Mutating a minibinder against the ribonuclease P protein component

The target was the ribonuclease P protein component from Actinomycetes.

Target sequence: MLPAGNRLRRSQDFTLAVRRGRRAGRPLLVVYLYPGPAAEPSAPGHAARCDRSDSHPHAVENRELPPRAGFVVSKAIGGAVVRNRVKRRLRHLVRECLDQLPRGSLLVVRALPAAANASYQELAADLDAALRRLLSPKRQGRSA

Starting binder sequence: QNEKEEFIKLFKRVSEKMKKGEDPEKEFKDNDFEFIGAPDPRTALLFLYIILKDLGVYSFFYFQ

Structure prediction before any mutation:
């Protein structure tokens, strides 16, 4: 059990992350935002106490981590010139939104085929619209 | 196109390197992926898992 610190139930960890995330589909891209686990800060140097780390739930990520993001631009979008242009635009846009994201979260962006012919402004508008949806409270209520 | 199969193979290669304690960063070179922020190997696997599930490839994922 105690191979120390990395007791992972990898399949279960990924399943929980996907279930706790939210998806927003837009015409040019699909965006997922996973808030990270509901975790407490835990390992502030506890790696130095490898004998006595049984009080730490190592199965959860620390919410104090910076937000992380990634994107996919598949070969289905087009040739290398087109894909590199979409990658460059997404790289810039995703970097610009990192500080809007909750700590510990993971943003995943998948470009759709229509992104091949989109302007930078159209990509930005779709990403922004997706983020507004994903970052708003789920149970807003209808009391105006 | 065989995107699903390419990403499944990538997931397996990254998983195998992590089991060996190797750095899987080279597996992402010249791929369709790009990470921004502070990526680590486990986050990279989670990222791939999310993409594969979106593509409908959830049932192939067993932990190793």
């Amino acid at each position: 059990m105690l191979p120390a610190g990395n007791r992972l139930r990898r399949s279960q960890d990924f399943t929980l992350a996907v279930r706790r995330g939210r998806r927003a589909g837009r015409p040019l891209l699909v965006v997922y935002l996973y808030p990270g686990p509901a975790a407490e800060p835990s390992a502030p140097g506890h790696a130095a106490r490898c004998d006595r780390s049984d009080s730490h739930p190592h199965a959860v990520e620390n919410r104090e981590l910076p937000p992380r993001a990634g994107f996919v631009v598949s070969k289905a979008i087009g040739g290398a010139v087109v894909r590199n242009r979409v990658k460059r635009r997404l790289r810039h846009l995703v970097r610009e939104c990192l500080d809007q994201l909750p700590r510990g979260s993971l943003l995943v962006v998948r470009a759709l085929p229509a992104a091949a012919n989109a302007s930078y402004q159209e990509l930005a508008a779709d990403l922004d619209a997706a983020l507004r949806r994903l970052l708003s409270p789920k149970r807003q209520g209808r009391s105006a | 196109q065989n995107e699903k199969e390419e990403f499944i193979k990538l997931f397996k290669r990254v998983s195998e390197k992590m089991k060996k304690g190797e750095d899987p960063e080279k597996e992402f070179k010249d791929n369709d992926f790009e990470f921004i922020g502070a990526p680590d190997p486990r986050t990279a696997l989670l990222f791939l898992y999310i993409i594969l599930k979106d593509l409908g490839v959830y049932s192939f994922f067993y932990f190793q």

All structures and binding outcomes here were predicted by computation, and none was measured in an experiment.

In the first step, the D40S mutation boosted predicted affinity for the target. Asp40, in a binder loop, had formed a salt bridge with the target's Arg68, whereas serine made no lasting contact. The contacts did not explain the gain, although an exposed salt bridge is often worth little once the cost of pulling water off both charges is paid. D40S was carried forward.

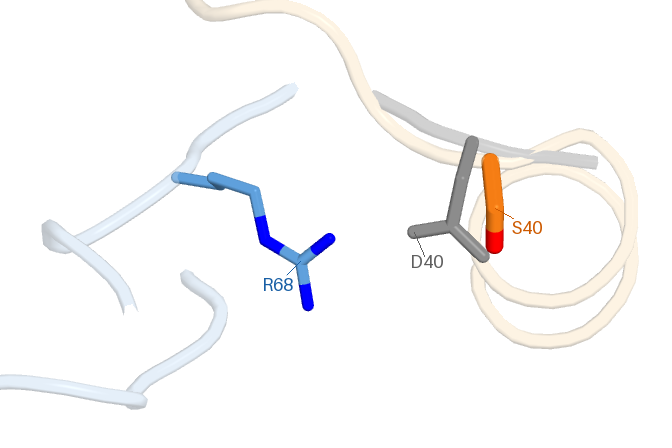
D40S beside the target's Arg68, with the old side chain in gray, the new one in orange and the target residue in blue. The close-ups each come from a single predicted structure, whose polar contacts are dashed; only those that persist from model to model count as bonds in the text.

The binder was next modified through L46E+L55Q, and its predicted affinity fell sharply. Both positions lay in binder helix 3, where Leu46 had rested against the target's Phe14, Ala17 and Leu106, and Leu55 had only grazed the target's Arg110. The variant could not be placed reliably on the target, so its new contacts were unknown. A charge forced into a hydrophobic patch seemed the likelier cause, but the two mutations were not separated. Both were dropped.

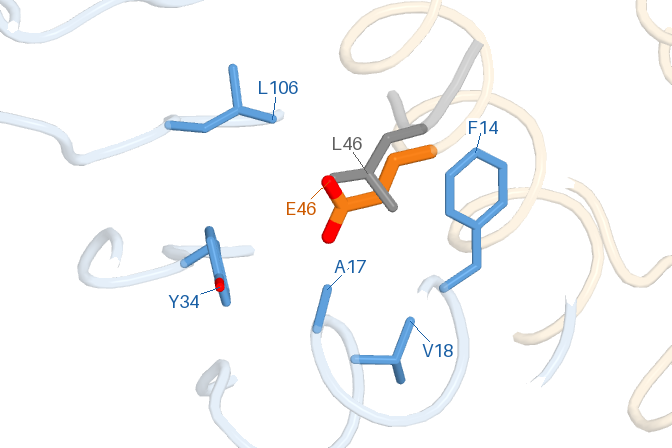
L46E, with the variant laid onto the earlier design's pose, among the target's Phe14, Ala17, Val18, Tyr34 and Leu106.

When F33N+K53I was introduced, the modelled complex was much weaker than that of the best design so far. Asn33 in the binder's strand still met the target's Val72, and Ile53 in helix 3 still met the target's Val18, but binder Glu3 lost its hydrogen bond to the target's Ser74. A small polar amide may have covered a valine less well than a phenyl ring had, though either mutation could have contributed. The pair was discarded.

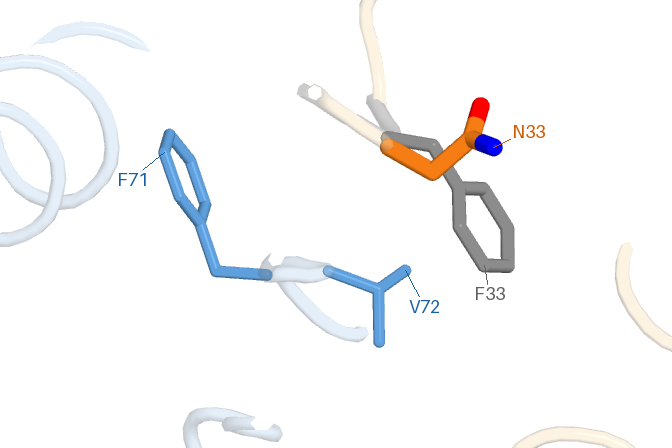
F33N next to the target's Phe71 and Val72.

The T43Y+I50L mutations, both in helix 3, severely compromised predicted affinity. Binder Thr43 had touched the target's Arg68 and Leu106; tyrosine gave up Leu106 and hydrogen bonded to the target's Asn62 and Arg68. Binder Ile50 had sat against the target's Tyr32, while leucine only brushed that ring and its neighbors. Binder Tyr49 also lost a hydrogen bond to the target's Thr15. The new polar contacts apparently could not make up for looser packing, and neither mutation was kept.

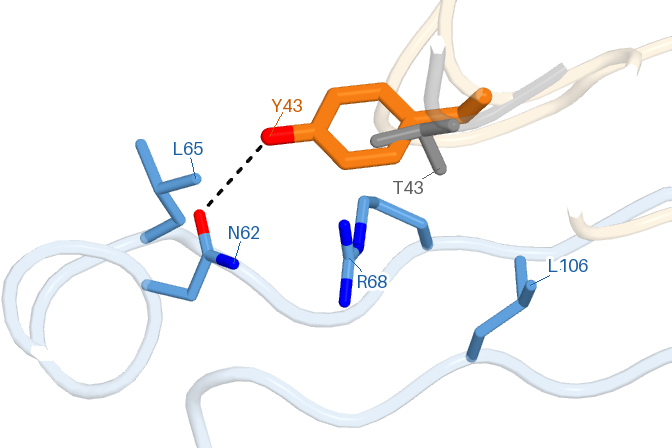
T43Y with the target's Asn62, Leu65, Arg68 and Leu106.

With D32G+L55M as the next modification, predicted affinity rose. In the loop before the binder's strand, Gly32 kept the backbone hydrogen bond to the target's Val73 but gave up the aspartate's salt bridges to the target's Arg83 and Lys87. In helix 3, Met55 lay against the target's Arg110, which leucine had hardly reached. Glycine may have eased the backbone into strand pairing, or the longer methionine may have improved packing; the step could not tell these apart. Both joined D40S in the best design so far.

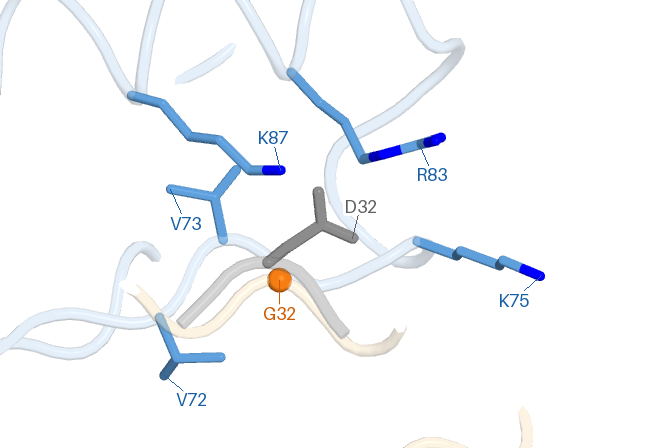
D32G near the target's Val72, Val73, Lys75, Arg83 and Lys87.

When R42E was introduced, the predicted complex was far weaker. Arg42 in binder helix 3 had formed a salt bridge with the target's Asp13, despite lying near the target's like-charged Arg10. Glutamate found no stable partner, and the binder adopted a different pose. Reversing the charge plausibly turned attraction to Asp13 into repulsion, so Arg42 stayed.

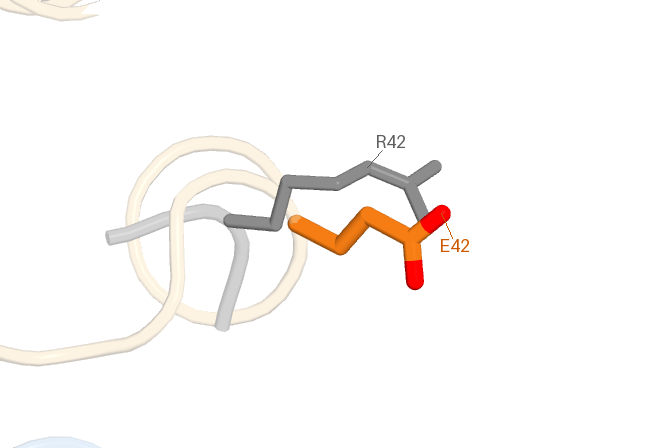
R42E, with the old binder laid onto the new pose and no target residue near enough to draw.

The F47A mutation improved predicted affinity. Phe47 in helix 3 had spread across the target's Ala69, Gly70, Leu106, Leu107 and Val108, and alanine reached only Val108. However, binder Phe35, Ile50 and Ile51 gained contacts with the target's Gly70, Tyr34 and Tyr32, respectively. The bulky ring may have propped the helix away from the target's sheet, so that removing it let the neighbors settle. F47A was carried forward.

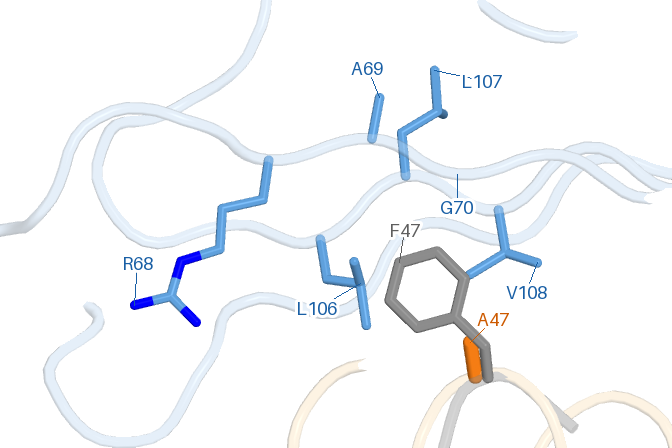
F47A facing the target's Arg68, Ala69, Gly70, Leu106, Leu107 and Val108.

The binder was then altered through F33Q+L45H, and its computed affinity dropped steeply. Gln33 in the strand still touched the target's Val72, and His45 in helix 3 still touched the target's Phe14. In helix 1, binder Glu6 replaced Glu3 as a hydrogen bond partner of the target's Ser74. Both mutations put polar groups against nonpolar side chains, which probably made the surviving contacts less favorable. Replacing Phe33 had now accompanied a large loss twice, though never on its own. The pair was rejected.

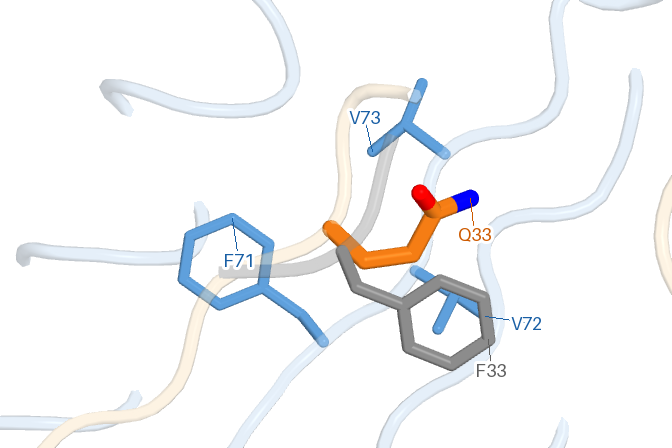
F33Q alongside the target's Phe71, Val72 and Val73.

When Y49I+M55Q was introduced into helix 3, the modelled complex was about as tight as before. Binder Tyr49 had covered the target's Phe14 and Val18, whereas isoleucine reached only Phe14, and Gln55 kept just a trace of methionine's contact with the target's Arg110. This tolerance of glutamine suggested that L46E had been the damaging half of L46E+L55Q. The best design so far was unchanged.

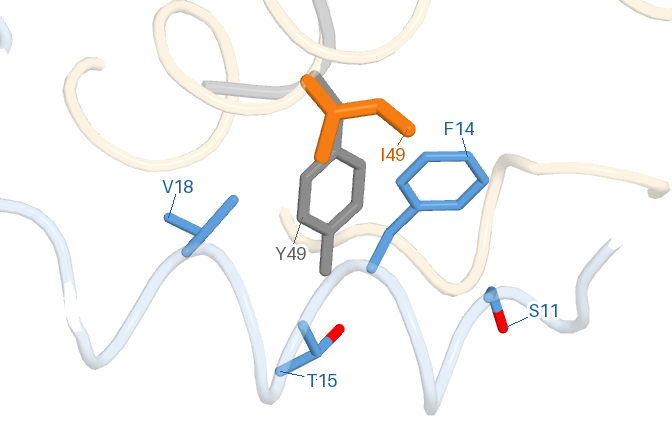
Y49I with the target's Ser11, Phe14, Thr15 and Val18.

The E6I mutation spared predicted affinity. Neither glutamate nor isoleucine at this position in binder helix 1 made a persistent contact with the target, which probably explained why so different a side chain mattered so little. It was not retained.

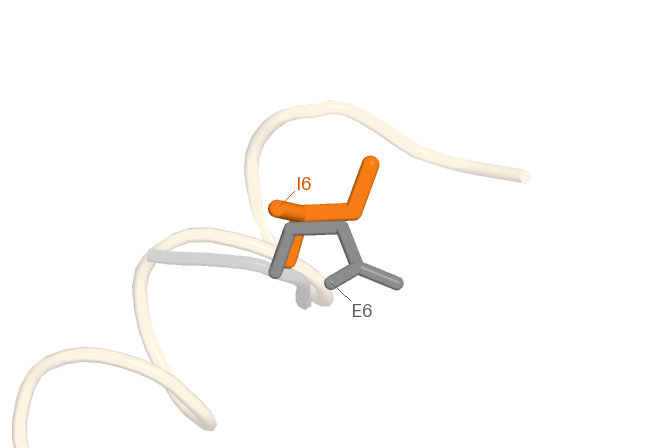
E6I, with no target residue close enough to be shown.

The next modification was I50Y, and predicted affinity fell. Ile50 in helix 3 had nestled against the target's Tyr32 and Tyr34. Tyrosine kept Tyr34 and reached the target's Ala17, Val18 and Leu106, but left Tyr32. Leucine at this position had also loosened the hold on Tyr32, so a close fit to that ring may have counted for more than touching additional residues. Ile50 stayed.

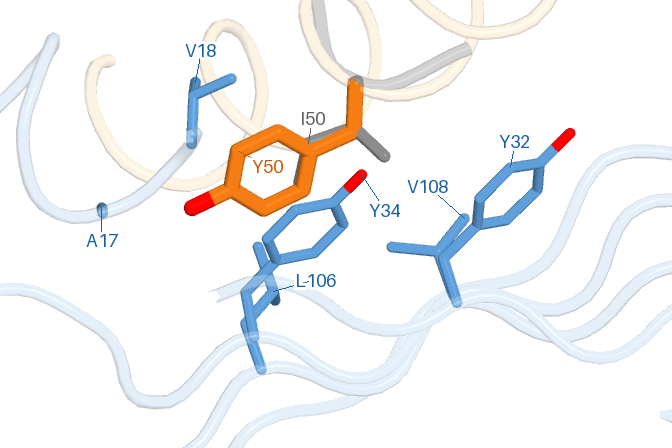
I50Y among the target's Ala17, Val18, Tyr32, Tyr34, Leu106 and Val108.

When K53R+F63L was introduced, the predicted strength of the complex was little different. Lys53 in helix 3 had only skimmed the target's Val18, and Phe63 in helix 4 had leaned on the target's Ser11. Neither replacement held a contact, which suggested that these interactions had contributed little. The pair was not taken forward.

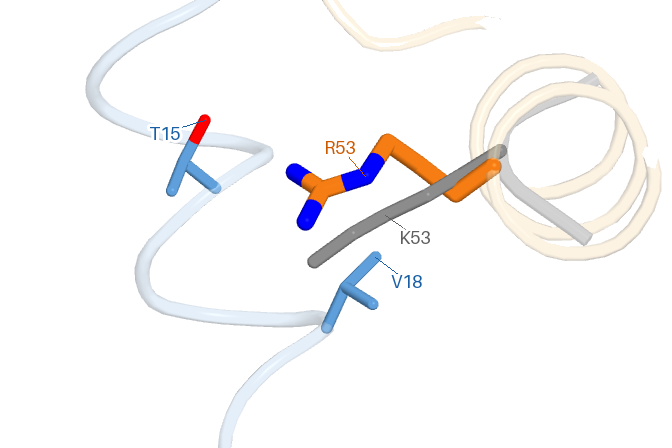
K53R near the target's Thr15 and Val18.

The F7E mutation badly compromised predicted affinity. Phe7 in binder helix 1 had covered the target's Val72 and Ser74, and glutamate engaged neither. The ring probably helped binder Phe33 shield Val72 from water, a job poorly suited to a carboxylate. Small rearrangements of contacts elsewhere did not compensate, and Phe7 was kept.

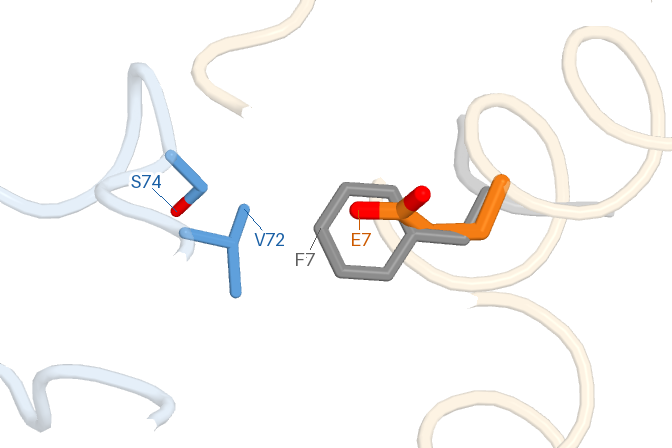
F7E beside the target's Val72 and Ser74.

The binder's strand was then modified through F35Y, and computed affinity fell a long way. Both rings lay over the target's Gly70, while binder Ile51 lost touch with the target's Val108 and binder Phe63 picked up the target's Phe14. The contacts gave no clear reason for so large a loss. Possibly the added hydroxyl lacked room or a hydrogen bond partner in an enclosed spot. The mutation was dropped.

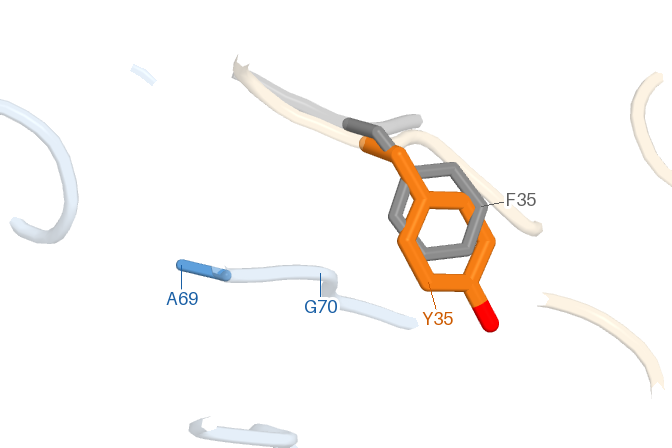
F35Y over the target's Ala69 and Gly70.

When L46F was introduced, the modelled complex was roughly as strong as before. Leu46 in helix 3 had contacted the target's Phe14 and Leu106, and phenylalanine added the target's Ala17, Val18, Tyr34 and Pro37. Together with the earlier glutamate variant, this suggested that the site needed a hydrophobic residue but did not reward extra bulk. Leu46 remained.

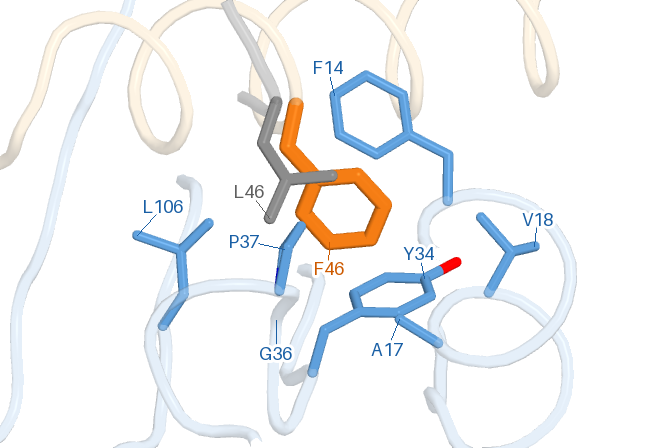
L46F surrounded by the target's Phe14, Ala17, Val18, Tyr34, Pro37 and Leu106.

The F63S mutation left predicted affinity essentially intact. Serine in binder helix 4 lost the ring's contact with the target's Ser11 and came only fleetingly near the target's Arg7. As with leucine earlier, the result implied that this position did not need an aromatic ring. With nothing gained, Phe63 stayed.

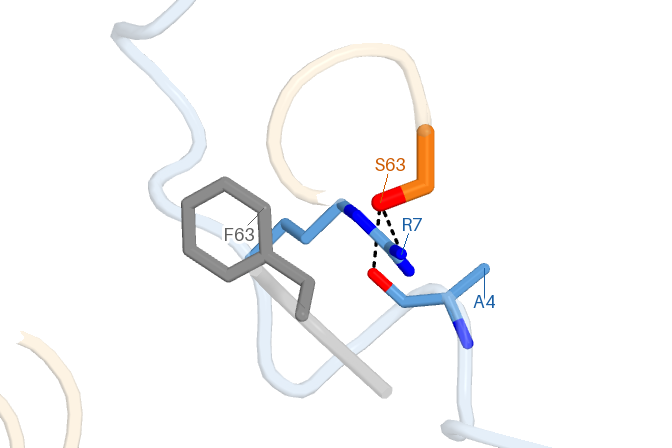
F63S, with the old binder laid onto the new pose, near the target's Ala4 and Arg7.

With the binder modified through E3S+Y49F, predicted affinity held steady. Ser3 in helix 1 preserved the hydrogen bond to the target's Ser74, though not glutamate's packing against that residue and the target's Ala76. Phe49 in helix 3 covered the target's Phe14 and Val18 just as tyrosine had. Each replacement seemed to retain the useful part of the original, but neither was adopted.

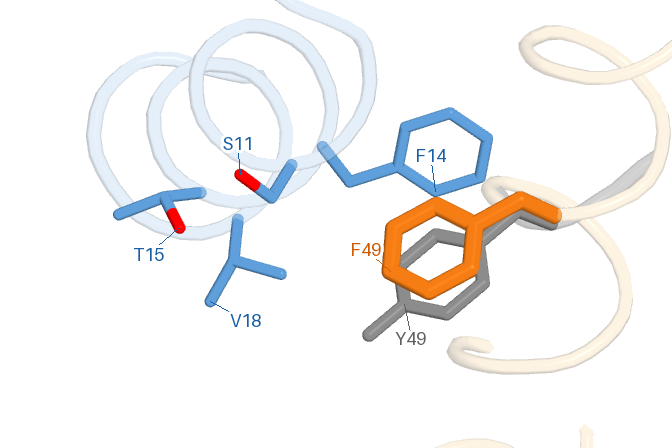
Y49F with the target's Ser11, Phe14, Thr15 and Val18.

When S40D+S59P was introduced, the predicted complex was much weaker. Neither binder serine had made a regular target contact, and Pro59 made none either. The restored Asp40 formed a backbone hydrogen bond with the target's Ser11 instead of its original salt bridge. The binder shifted, losing the hydrogen bonds from its Glu3 to the target's Ser74 and from its Ile36 backbone to the target's Ala69. Proline may have disturbed helix 4, adding to the cost of undoing D40S, but their shares could not be separated. Both were discarded.

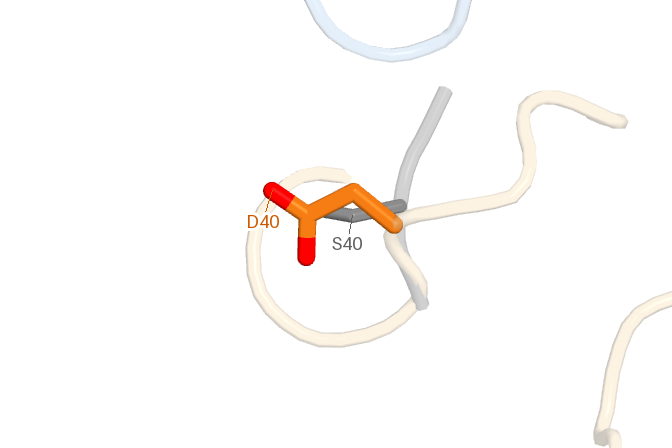
S40D, with the old binder laid onto the new pose and no target residue within drawing range.

The best design overall carried D32G+D40S+F47A+L55M. It was predicted to bind far better than the starting design, with a confidently modelled interface.

Final binder sequence: QNEKEEFIKLFKRVSEKMKKGEDPEKEFKDNGFEFIGAPSPRTALLALYIILKDMGVYSFFYFQ

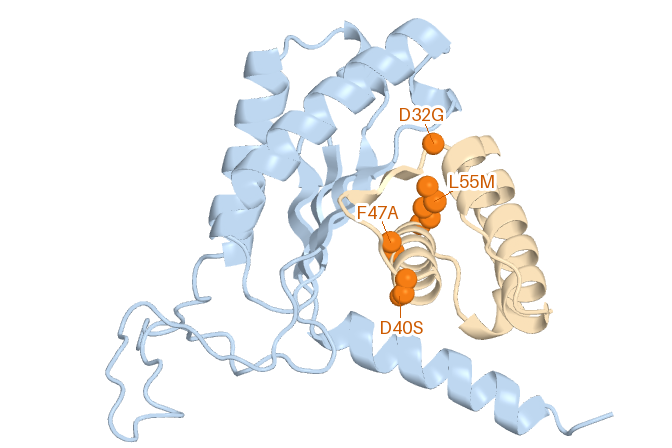
The whole final complex, with the target in pale blue, the binder in pale orange and the side chains that differ from the start as orange spheres.

The predictions favored a binder that paired with the edge of the target's sheet, through backbone hydrogen bonds from binder Gly32, Glu34 and Ile36 to the target's Val73, Phe71 and Ala69. Around that pairing they favored nonpolar rings, with binder Phe7 and Phe33 over the target's Val72 and binder Phe35 over its Gly70. Single mutations supported this for Phe7 and Phe35, while the case for Phe33 rested on paired ones.

Along binder helix 3, the predictions favored a positive Arg42, hydrophobic residues at positions 45, 46 and 49 around the target's Phe14, a small alanine at 47, and isoleucine at 50 against the target's Tyr32 and Tyr34. Binder Asp54 formed salt bridges with the target's Arg23 and Arg110, as did binder Glu34 with the target's Arg91, but neither was varied. The salt bridges from binder loop positions 32 and 40 appeared dispensable, and positions 3, 6, 49 and 63 tolerated the replacements tried.

The predictions disfavored charged or polar groups on the hydrophobic contacts, a charge reversal at binder position 42, tyrosine at 35 or 50, a bulky ring at 47 and possibly proline in helix 4. Overall, they rewarded a side chain that fitted its site more reliably than one that simply touched more of the target.